# A minibinder at an arginine-centred site on a tyrosine recombinase

An arginine projected from a helix of the target, a bacterial Tyr recombinase domain-containing protein, into a cluster of acidic side chains on a 93-residue minibinder. Around it lay polar helical surfaces and the target's N-terminal loop.

Target sequence: MFAGSNIKLFEDGQRLFLTTDERHKFRETIHTLSTQQRLFCRLLYYTGCKINEAVAFLPEHINEQKSSILLGYKGKMLSERYVPIPPAFSIELAIYLKPRNGFMQDPQLSFSRTKGWRLIKDVMNKSGIHGKQATPTGLRHSFAISCLEVTPPIPIERIQKWMGHKSSDLTVSYLEAFQQDEDKSLELLWKHF

Starting binder sequence: MSELEFLRELLDDFLDKEDEFEELRYSAEKAREIFAEERERWKASAPSPSAAEGVDRIVDAFEEGVLRYIERGEPKSGSDEGRALVERIAEEL

Structure prediction before any mutation:
């Protein structure tokens, strides 16, 4: 594993992550997809998972009671983690993936990496997202950045856990793209004093 | 460890690496170095000559996919090909 490597968020002066507006457009576009396609896109959107994790996702990975899913690769202790998802999405996944006594040929979302990658590219195009950020990795970056943008921000250690990062250096790289209005934050701070 | 169990562990390790290359945006030269090192490491621990041959086939699939992505922007297909290879081996047993 490549400890100490940094995630690239810019290349040739271009961002490799989605803006808030682009994330919202992506979210709206997936409403128009088939149920199978929509659930695959929502899996990536809500968890920031790697595309190969979404491809490997199985019904037994759902914890309905905690509205969370188990992500990561089998046998890799540092990458396995539970990631929270919206309760409504947890229910939707569980219903779609519920076995009908073996009627499902493959009890998963039935995507290959190539098929999933092309679906994400198609949704990006339909959403008007056309730059280098228009990738599954760009979507994953936007999840981490969204975690930093909420108020109060999600702690870096929690983001690291959810992203499956083996080193905090990888997660801290997202601070490069994080935009916090310092003047607004200082107003809130001094008001608190 | 059986050949199938060994190759499944290799596949799982390389699934993580396939996604990581995109995040870190390694050059083709760096990618080749990493795949050469991983090939040697996994072959050295292979339980049989046929397992070592399986390492070569799986690593070739992943490396080719990553290099095509870096050079031409094509989707990485190594995991799809690696899964198919392991499934065929399992069916032969």
């Amino acid at each position: 594993m490549f400890a100490g490597s940094n995630i690239k968020l810019f290349e040739d002066g271009q961002r490799l992550f989605l803006t808030t507006d682009e994330r919202h457009k992506f979210r709206e576009t997936i409403h128009t997809l088939s149920t199978q396609q929509r659930l695959f896109c929502r899996l990536l959107y809500y968890t920031g998972c790697k595309i190969n994790e979404a491809v490997a996702f199985l019904p037994e990975h759902i914890n309905e009671q905690k509205s969370s899913i188990l992500l990561g690769y089998k046998g890799k202790m540092l990458s396995e983690r539970y990631v929270p998802i919206p309760p409504a999405f947890s229910i939707e996944l569980a219903i779609y993936l519920k076995p009908r006594n073996g009627f499902m040929q493959d009890p998963q979302l039935s995507f290959s990496r190539t098929k999933g990658w092309r679906l994400i590219k198609d949704v990006m195009n339909k959403s008007g997202i056309h730059g280098k950020q228009a990738t599954p990795t760009g979507l994953r970056h936007s999840f981490a950045i969204s975690c930093l943008e909420v108020t109060p921000p999600i702690p870096i250690e929690r983001i690291q856990k959810w992203m499956g990062h083996k080193s905090s250096d990888l997660t801290v790289s997202y601070l490069e793209a994080f935009q916090q209005d310092e003047d607004k934050s200082l107003e809130l701070l001094w008001k608190h004093f | 460890m059986s050949e199938l169990e060994f190759l499944r562990e290799l596949l799982d390790d390389f699934l993580d690496k396939e996604d990581e290359f995109e995040e870190l945006r390694y050059s083709a030269e760096k990618a080749r170095e990493i795949f050469a090192e991983e090939r040697e490491r996994w072959k050295a621990s292979a339980p049989s000559p046929s397992a070592a041959e399986g390492v070569d086939r799986i690593v070739d699939a992943f490396e080719e996919g990553v290099l095509r992505y870096i050079e031409r922007g094509e989707p990485k297909s190594g995991s799809d090909e690696g899964r198919a290879l392991v499934e065929r081996i399992a069916e032969e047993l």

That arginine, Arg113, met the binder's first helix, its fourth helix and a loop. All structures and binding effects described here were computed, not measured. Each step was compared with the working design, the best one so far. Substituted residues belong to the binder and their contact partners to the target.

## Step 1: Leu15Ile + Glu18Leu + Leu24Tyr

In the first helix, Leu15 lay against target Asn52 and Tyr73, Glu18 bonded to Asn52 and Arg113, and Leu24 touched Phe2 and Ser5. The variant's predicted affinity fell far below that of the starting design.

Ile15 lost a backbone hydrogen bond to Asn52, Leu18 kept only packing against Arg113, and Tyr24 shifted away from Phe2. Lost polar bonds probably contributed, though no substitution could be blamed individually.

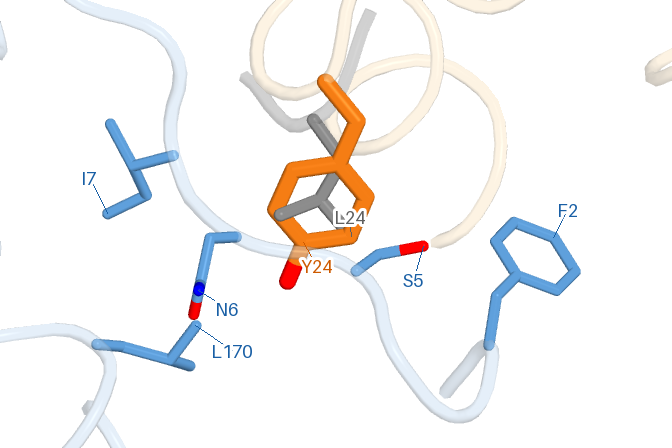
Leu24Tyr beside target Phe2, Ser5, Asn6, Ile7 and Leu170, with the old side chain gray, the new one orange and the target's residues blue. In every panel, a dashed line is a polar contact in that particular model; the text counts only contacts that most of the models share.

## Step 2: Asp13Ser + Glu18Val + Asp80Glu

Asp13 had no steady partner, Glu18 formed a salt bridge with target Arg113, and Asp80, in the fourth helix, hydrogen-bonded to Arg113 and Thr114. In terms of predicted binding, this was a setback.

Ser13 grazed Met77, Val18 could form no side-chain bonds, and Glu80 engaged only Ser112. Either change near Arg113 could have been responsible.

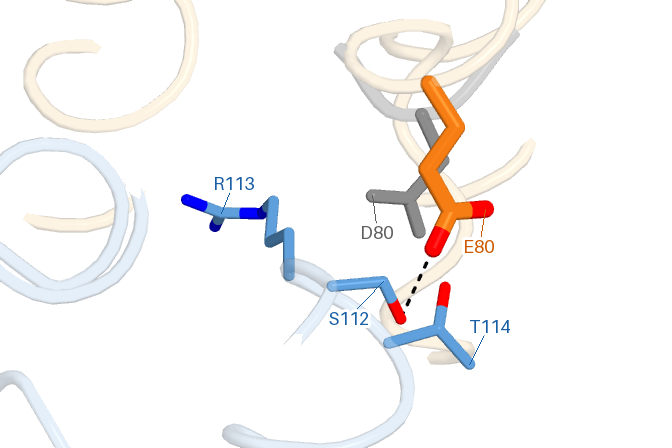
Asp80Glu with target Ser112, Arg113 and Thr114.

## Step 3: Glu20Tyr + Leu24Trp + Asp80Ser

Glu20 and Leu24 both rested on target Phe2, while Asp80 bonded to the backbone of Arg113 and Thr114. With these substitutions in place, the target was predicted to be engaged far less well.

Both aromatic rings settled away from Phe2, Tyr20 against Lys50 and Met77, and Trp24 against Ser5, Asn6 and Leu170. Their packing apparently did not offset the losses, including the hydrogen bonds that Ser80 failed to keep.

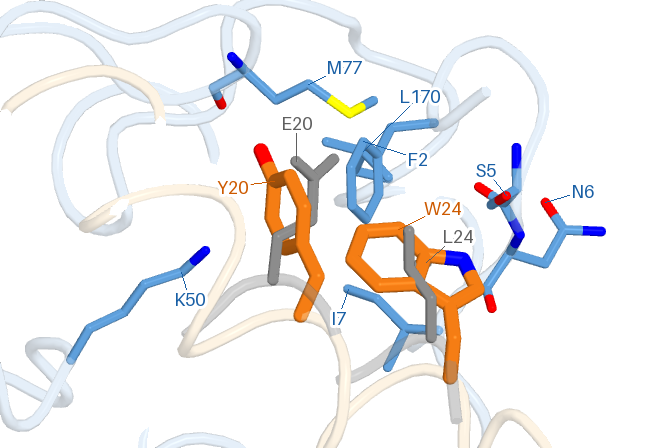
Leu24Trp and Glu20Tyr with target Phe2, Ser5, Asn6, Lys50, Met77 and Leu170.

## Step 4: Asp16Pro

Asp16, in the first helix, paired with target Lys50 and Lys166 and touched Tyr73. Proline was predicted to impair binding severely.

No reliable bound arrangement emerged. Proline lacks both the charge for those lysines and the amide hydrogen that sustains a helix, so it may have damaged the contact and its support together.

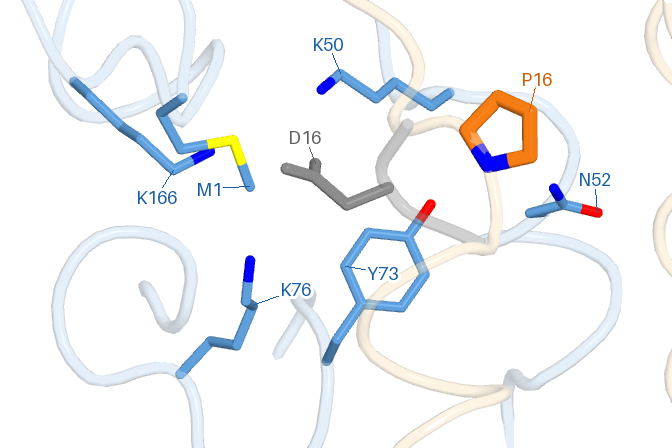
Asp16Pro, overlaid on the earlier pose, near target Lys50, Asn52, Tyr73 and Lys166.

## Step 5: Arg25Tyr

Arg25, in the loop after the first helix, lay along target Lys8 and Leu16 and formed a salt bridge with Glu11. The substitution counted as a predicted loss.

Tyr25 retained only the Lys8 contact, suggesting that arginine's reach and positive charge suited this patch.

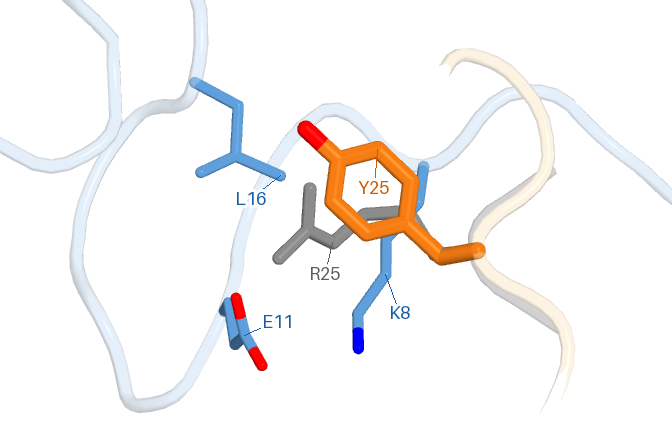
Arg25Tyr with target Lys8, Glu11 and Leu16.

## Step 6: Leu24His

Leu24, at the end of the first helix, packed against target Phe2 and Ser5. The histidine variant's computed affinity rose, and it became the working design.

His24 hydrogen-bonded to Ser5 and the Asn6 backbone and touched Ile7. Nearby, binder Glu20 gained a bond to the Phe2 backbone, although Asp19 lost contacts with Lys50 and Asn52. A compact polar ring probably satisfied the loop's exposed backbone as leucine could not.

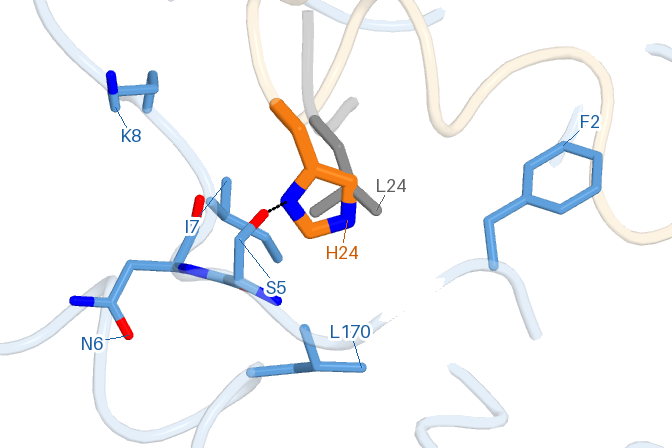
Leu24His with target Phe2, Ser5, Asn6 and Ile7.

## Step 7: Glu22Ala

Glu22, in the first helix, hydrogen-bonded to target Thr135 and Thr137. For predicted binding, alanine was a move backward.

Ala22 only brushed Thr137, presumably being too short and nonpolar to engage the threonine hydroxyls.

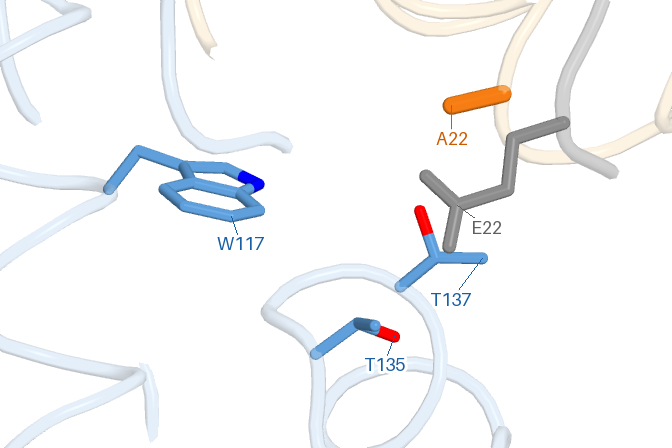
Glu22Ala with target Trp117, Thr135 and Thr137.

## Step 8: Asp80Asn

Asp80 packed against target Ser112 and Arg113 and bonded to Thr114 and the adjacent backbone. With asparagine there, modelled engagement was weaker.

Asn80 made only glancing contacts. Since the two residues are similar in size, the carboxylate itself seemed important, probably as an acceptor for the backbone amides at the start of the target helix.

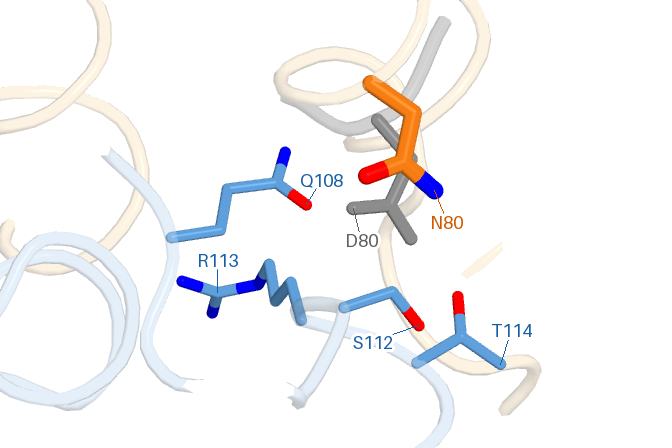
Asp80Asn with target Ser112, Arg113 and Thr114.

## Step 9: Phe21Ile

Phe21, in the first helix, packed against target Phe2. Isoleucine was expected to weaken binding greatly.

Ile21 had no steady partner, and binder Lys17 and Glu20 lost contacts with the target's first two residues. In this background, the aromatic ring may have helped hold the N-terminus.

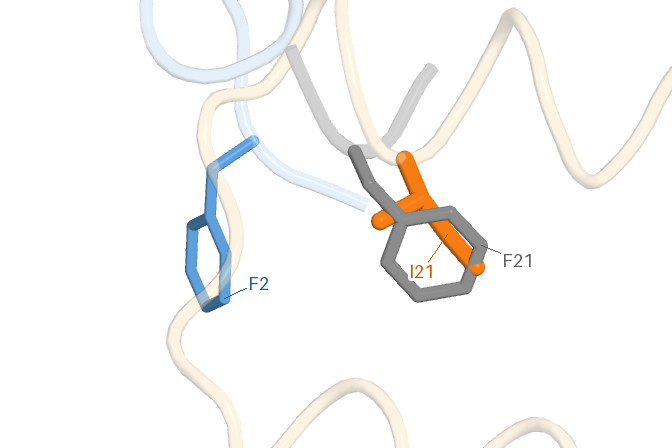
Phe21Ile with target Phe2.

## Step 10: Leu15Ala + Lys17Val + Glu87Arg

Leu15 contacted target Asn52 and Tyr73, Lys17 touched Met1 and Phe2, and Glu87, in the fourth helix, had no steady partner. The combination was judged a predicted loss.

Ala15 kept its partners, Val17 kept only Phe2, and Arg87 found none. Binder Glu20 and His24 each lost a hydrogen bond, so the grip on the N-terminal loop may have loosened.

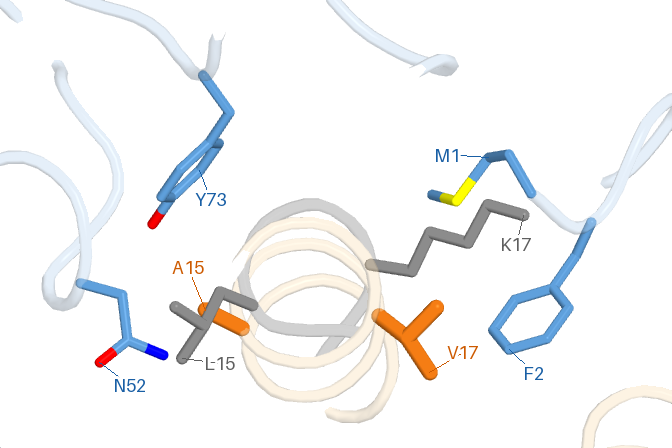
Leu15Ala and Lys17Val with target Met1, Phe2, Asn52 and Tyr73.

## Step 11: Glu18Gln

Glu18 hydrogen-bonded to target Asn52 and formed a salt bridge with Arg113. The variant's predicted affinity roughly matched that of the working design, which was retained.

Gln18 hydrogen-bonded to both partners. Reach and polarity thus seemed to matter more than charge, consistent with the poorer results of the variants containing Leu18 or Val18.

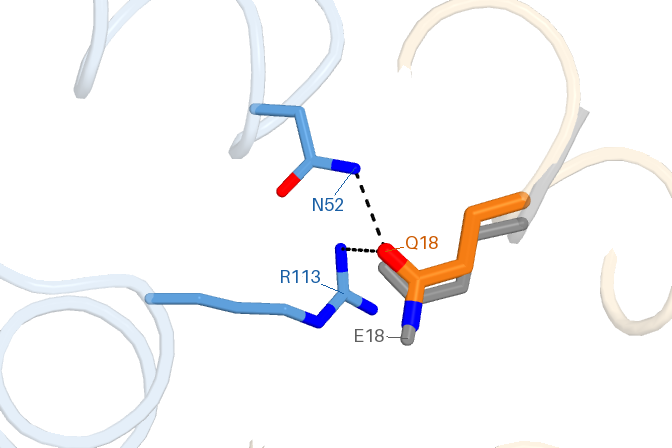
Glu18Gln with target Asn52 and Arg113.

## Step 12: Glu20Asp + Phe21Ile + His24Leu

Glu20 contacted target Met1 and Phe2, Phe21 lay against Phe2, and His24 bonded to Ser5 and Asn6. In computed binding, this was a large step backward.

The complex could not be modelled with confidence. Altering three contacts with the N-terminal loop at once may have released it.

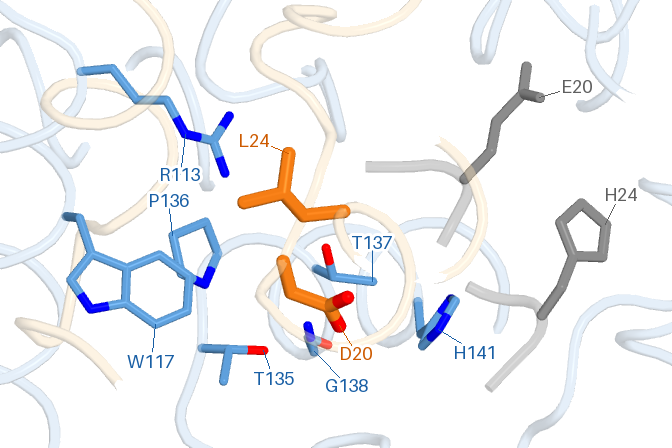
His24Leu and Glu20Asp, overlaid on the earlier pose, with target Arg113, Trp117, Thr137 and His141.

## Step 13: Ile34Val + Glu38Gln + Tyr69Thr

Ile34 and Glu38, in the second helix, touched target Phe2, while Tyr69, in the third, lay against Trp117. With all three replaced, the target was predicted to be held less well.

Val34 and Gln38 still reached Phe2, but Thr69 lost Trp117. The missing aromatic contact was a plausible cause, though it was not tested alone.

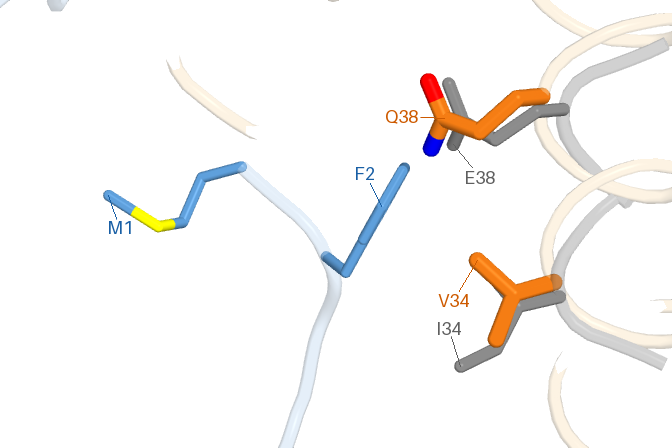
Glu38Gln and Ile34Val with target Met1 and Phe2.

## Step 14: Phe21Ile + Lys76Ser + Glu87Arg

Phe21 touched target Phe2, and Glu87 had no steady partner. The binder's loop residue Lys76 bonded through its backbone to Arg113, placing two positive charges close together. The combination was predicted to improve binding and became the working design.

Ser76 only skimmed Arg113 and Thr114, while Ile21 and Arg87 made no steady contacts. Binder Asp19 regained contacts with Lys50 and Asn52. Relief of charge repulsion was a likely explanation, since Phe21Ile had fared very poorly alone and Glu87Arg had appeared in a weaker variant. Lys76Ser was never isolated, however.

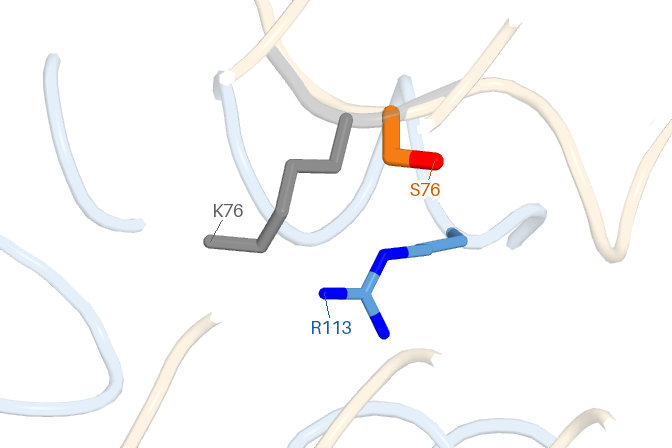
Lys76Ser with target Arg113.

## Step 15: Glu18Lys + Glu22Arg + Asp80Ala

All three acidic residues engaged target Arg113. Glu18 also bonded to Asn52, Glu22 now to Trp117, and Asp80 to Thr114. Their replacement amounted to a heavy predicted loss.

No dependable pose was found. Two new positive charges probably repelled Arg113, while Ala80 could not replace the carboxylate's hydrogen bonds.

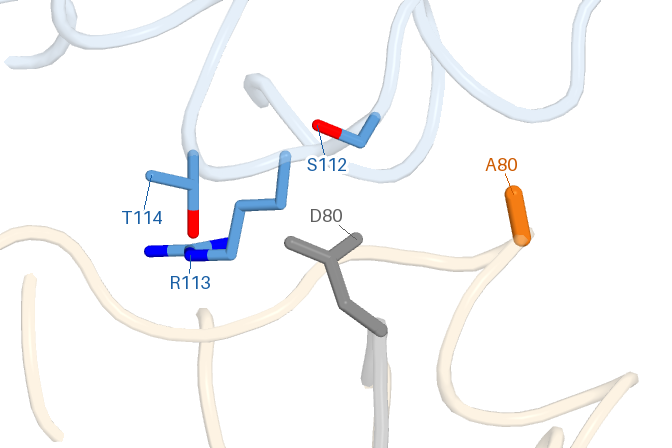
Asp80Ala, overlaid on the earlier pose, with target Ser112, Arg113 and Thr114.

## The final design and the site's preferences

The best design came from step 14 and carried Phe21Ile + Leu24His + Lys76Ser + Glu87Arg. Its interface was confidently modelled, and it was predicted to bind far better than the starting design.

Final binder sequence: MSELEFLRELLDDFLDKEDEIEEHRYSAEKAREIFAEERERWKASAPSPSAAEGVDRIVDAFEEGVLRYIERGEPSSGSDEGRALVRRIAEEL

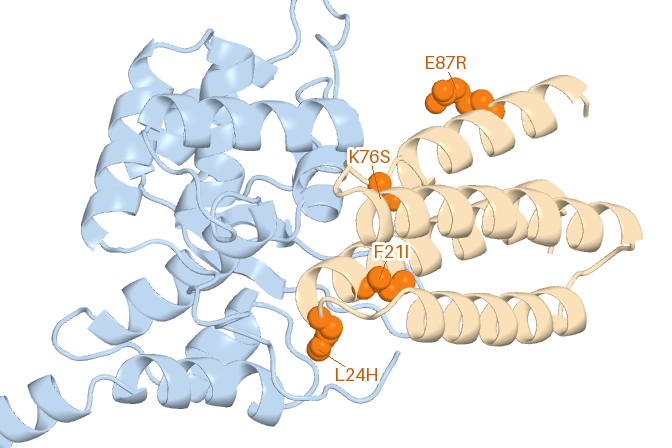
The final complex, with the target pale blue, the binder pale orange and the substituted side chains as orange spheres.

The predictions favored an acidic, hydrogen-bonding surface around target Arg113, supplied by binder Asp19, Glu22 and especially Asp80, with glutamate or glutamine at position 18. Binder Asp16 complemented target Lys50 and Lys166, Glu23 paired with Arg140, and Arg25 with Glu11. Packing came from binder Leu15 against target Tyr73, Ile34 against Phe2, and Tyr69 and Pro75 against Trp117. Histidine was preferred to leucine at binder position 24, although its loop bonds were not evident in the final model, and the best design had a small, neutral residue at 76.

The predictions disfavored proline at binder position 16, loss of the carboxylate at 22 or 80, and Phe21Ile on its own. Less certainly, because these came in combinations, they argued against nonpolar residues at 18, large aromatics at 24 and positive charge facing target Arg113.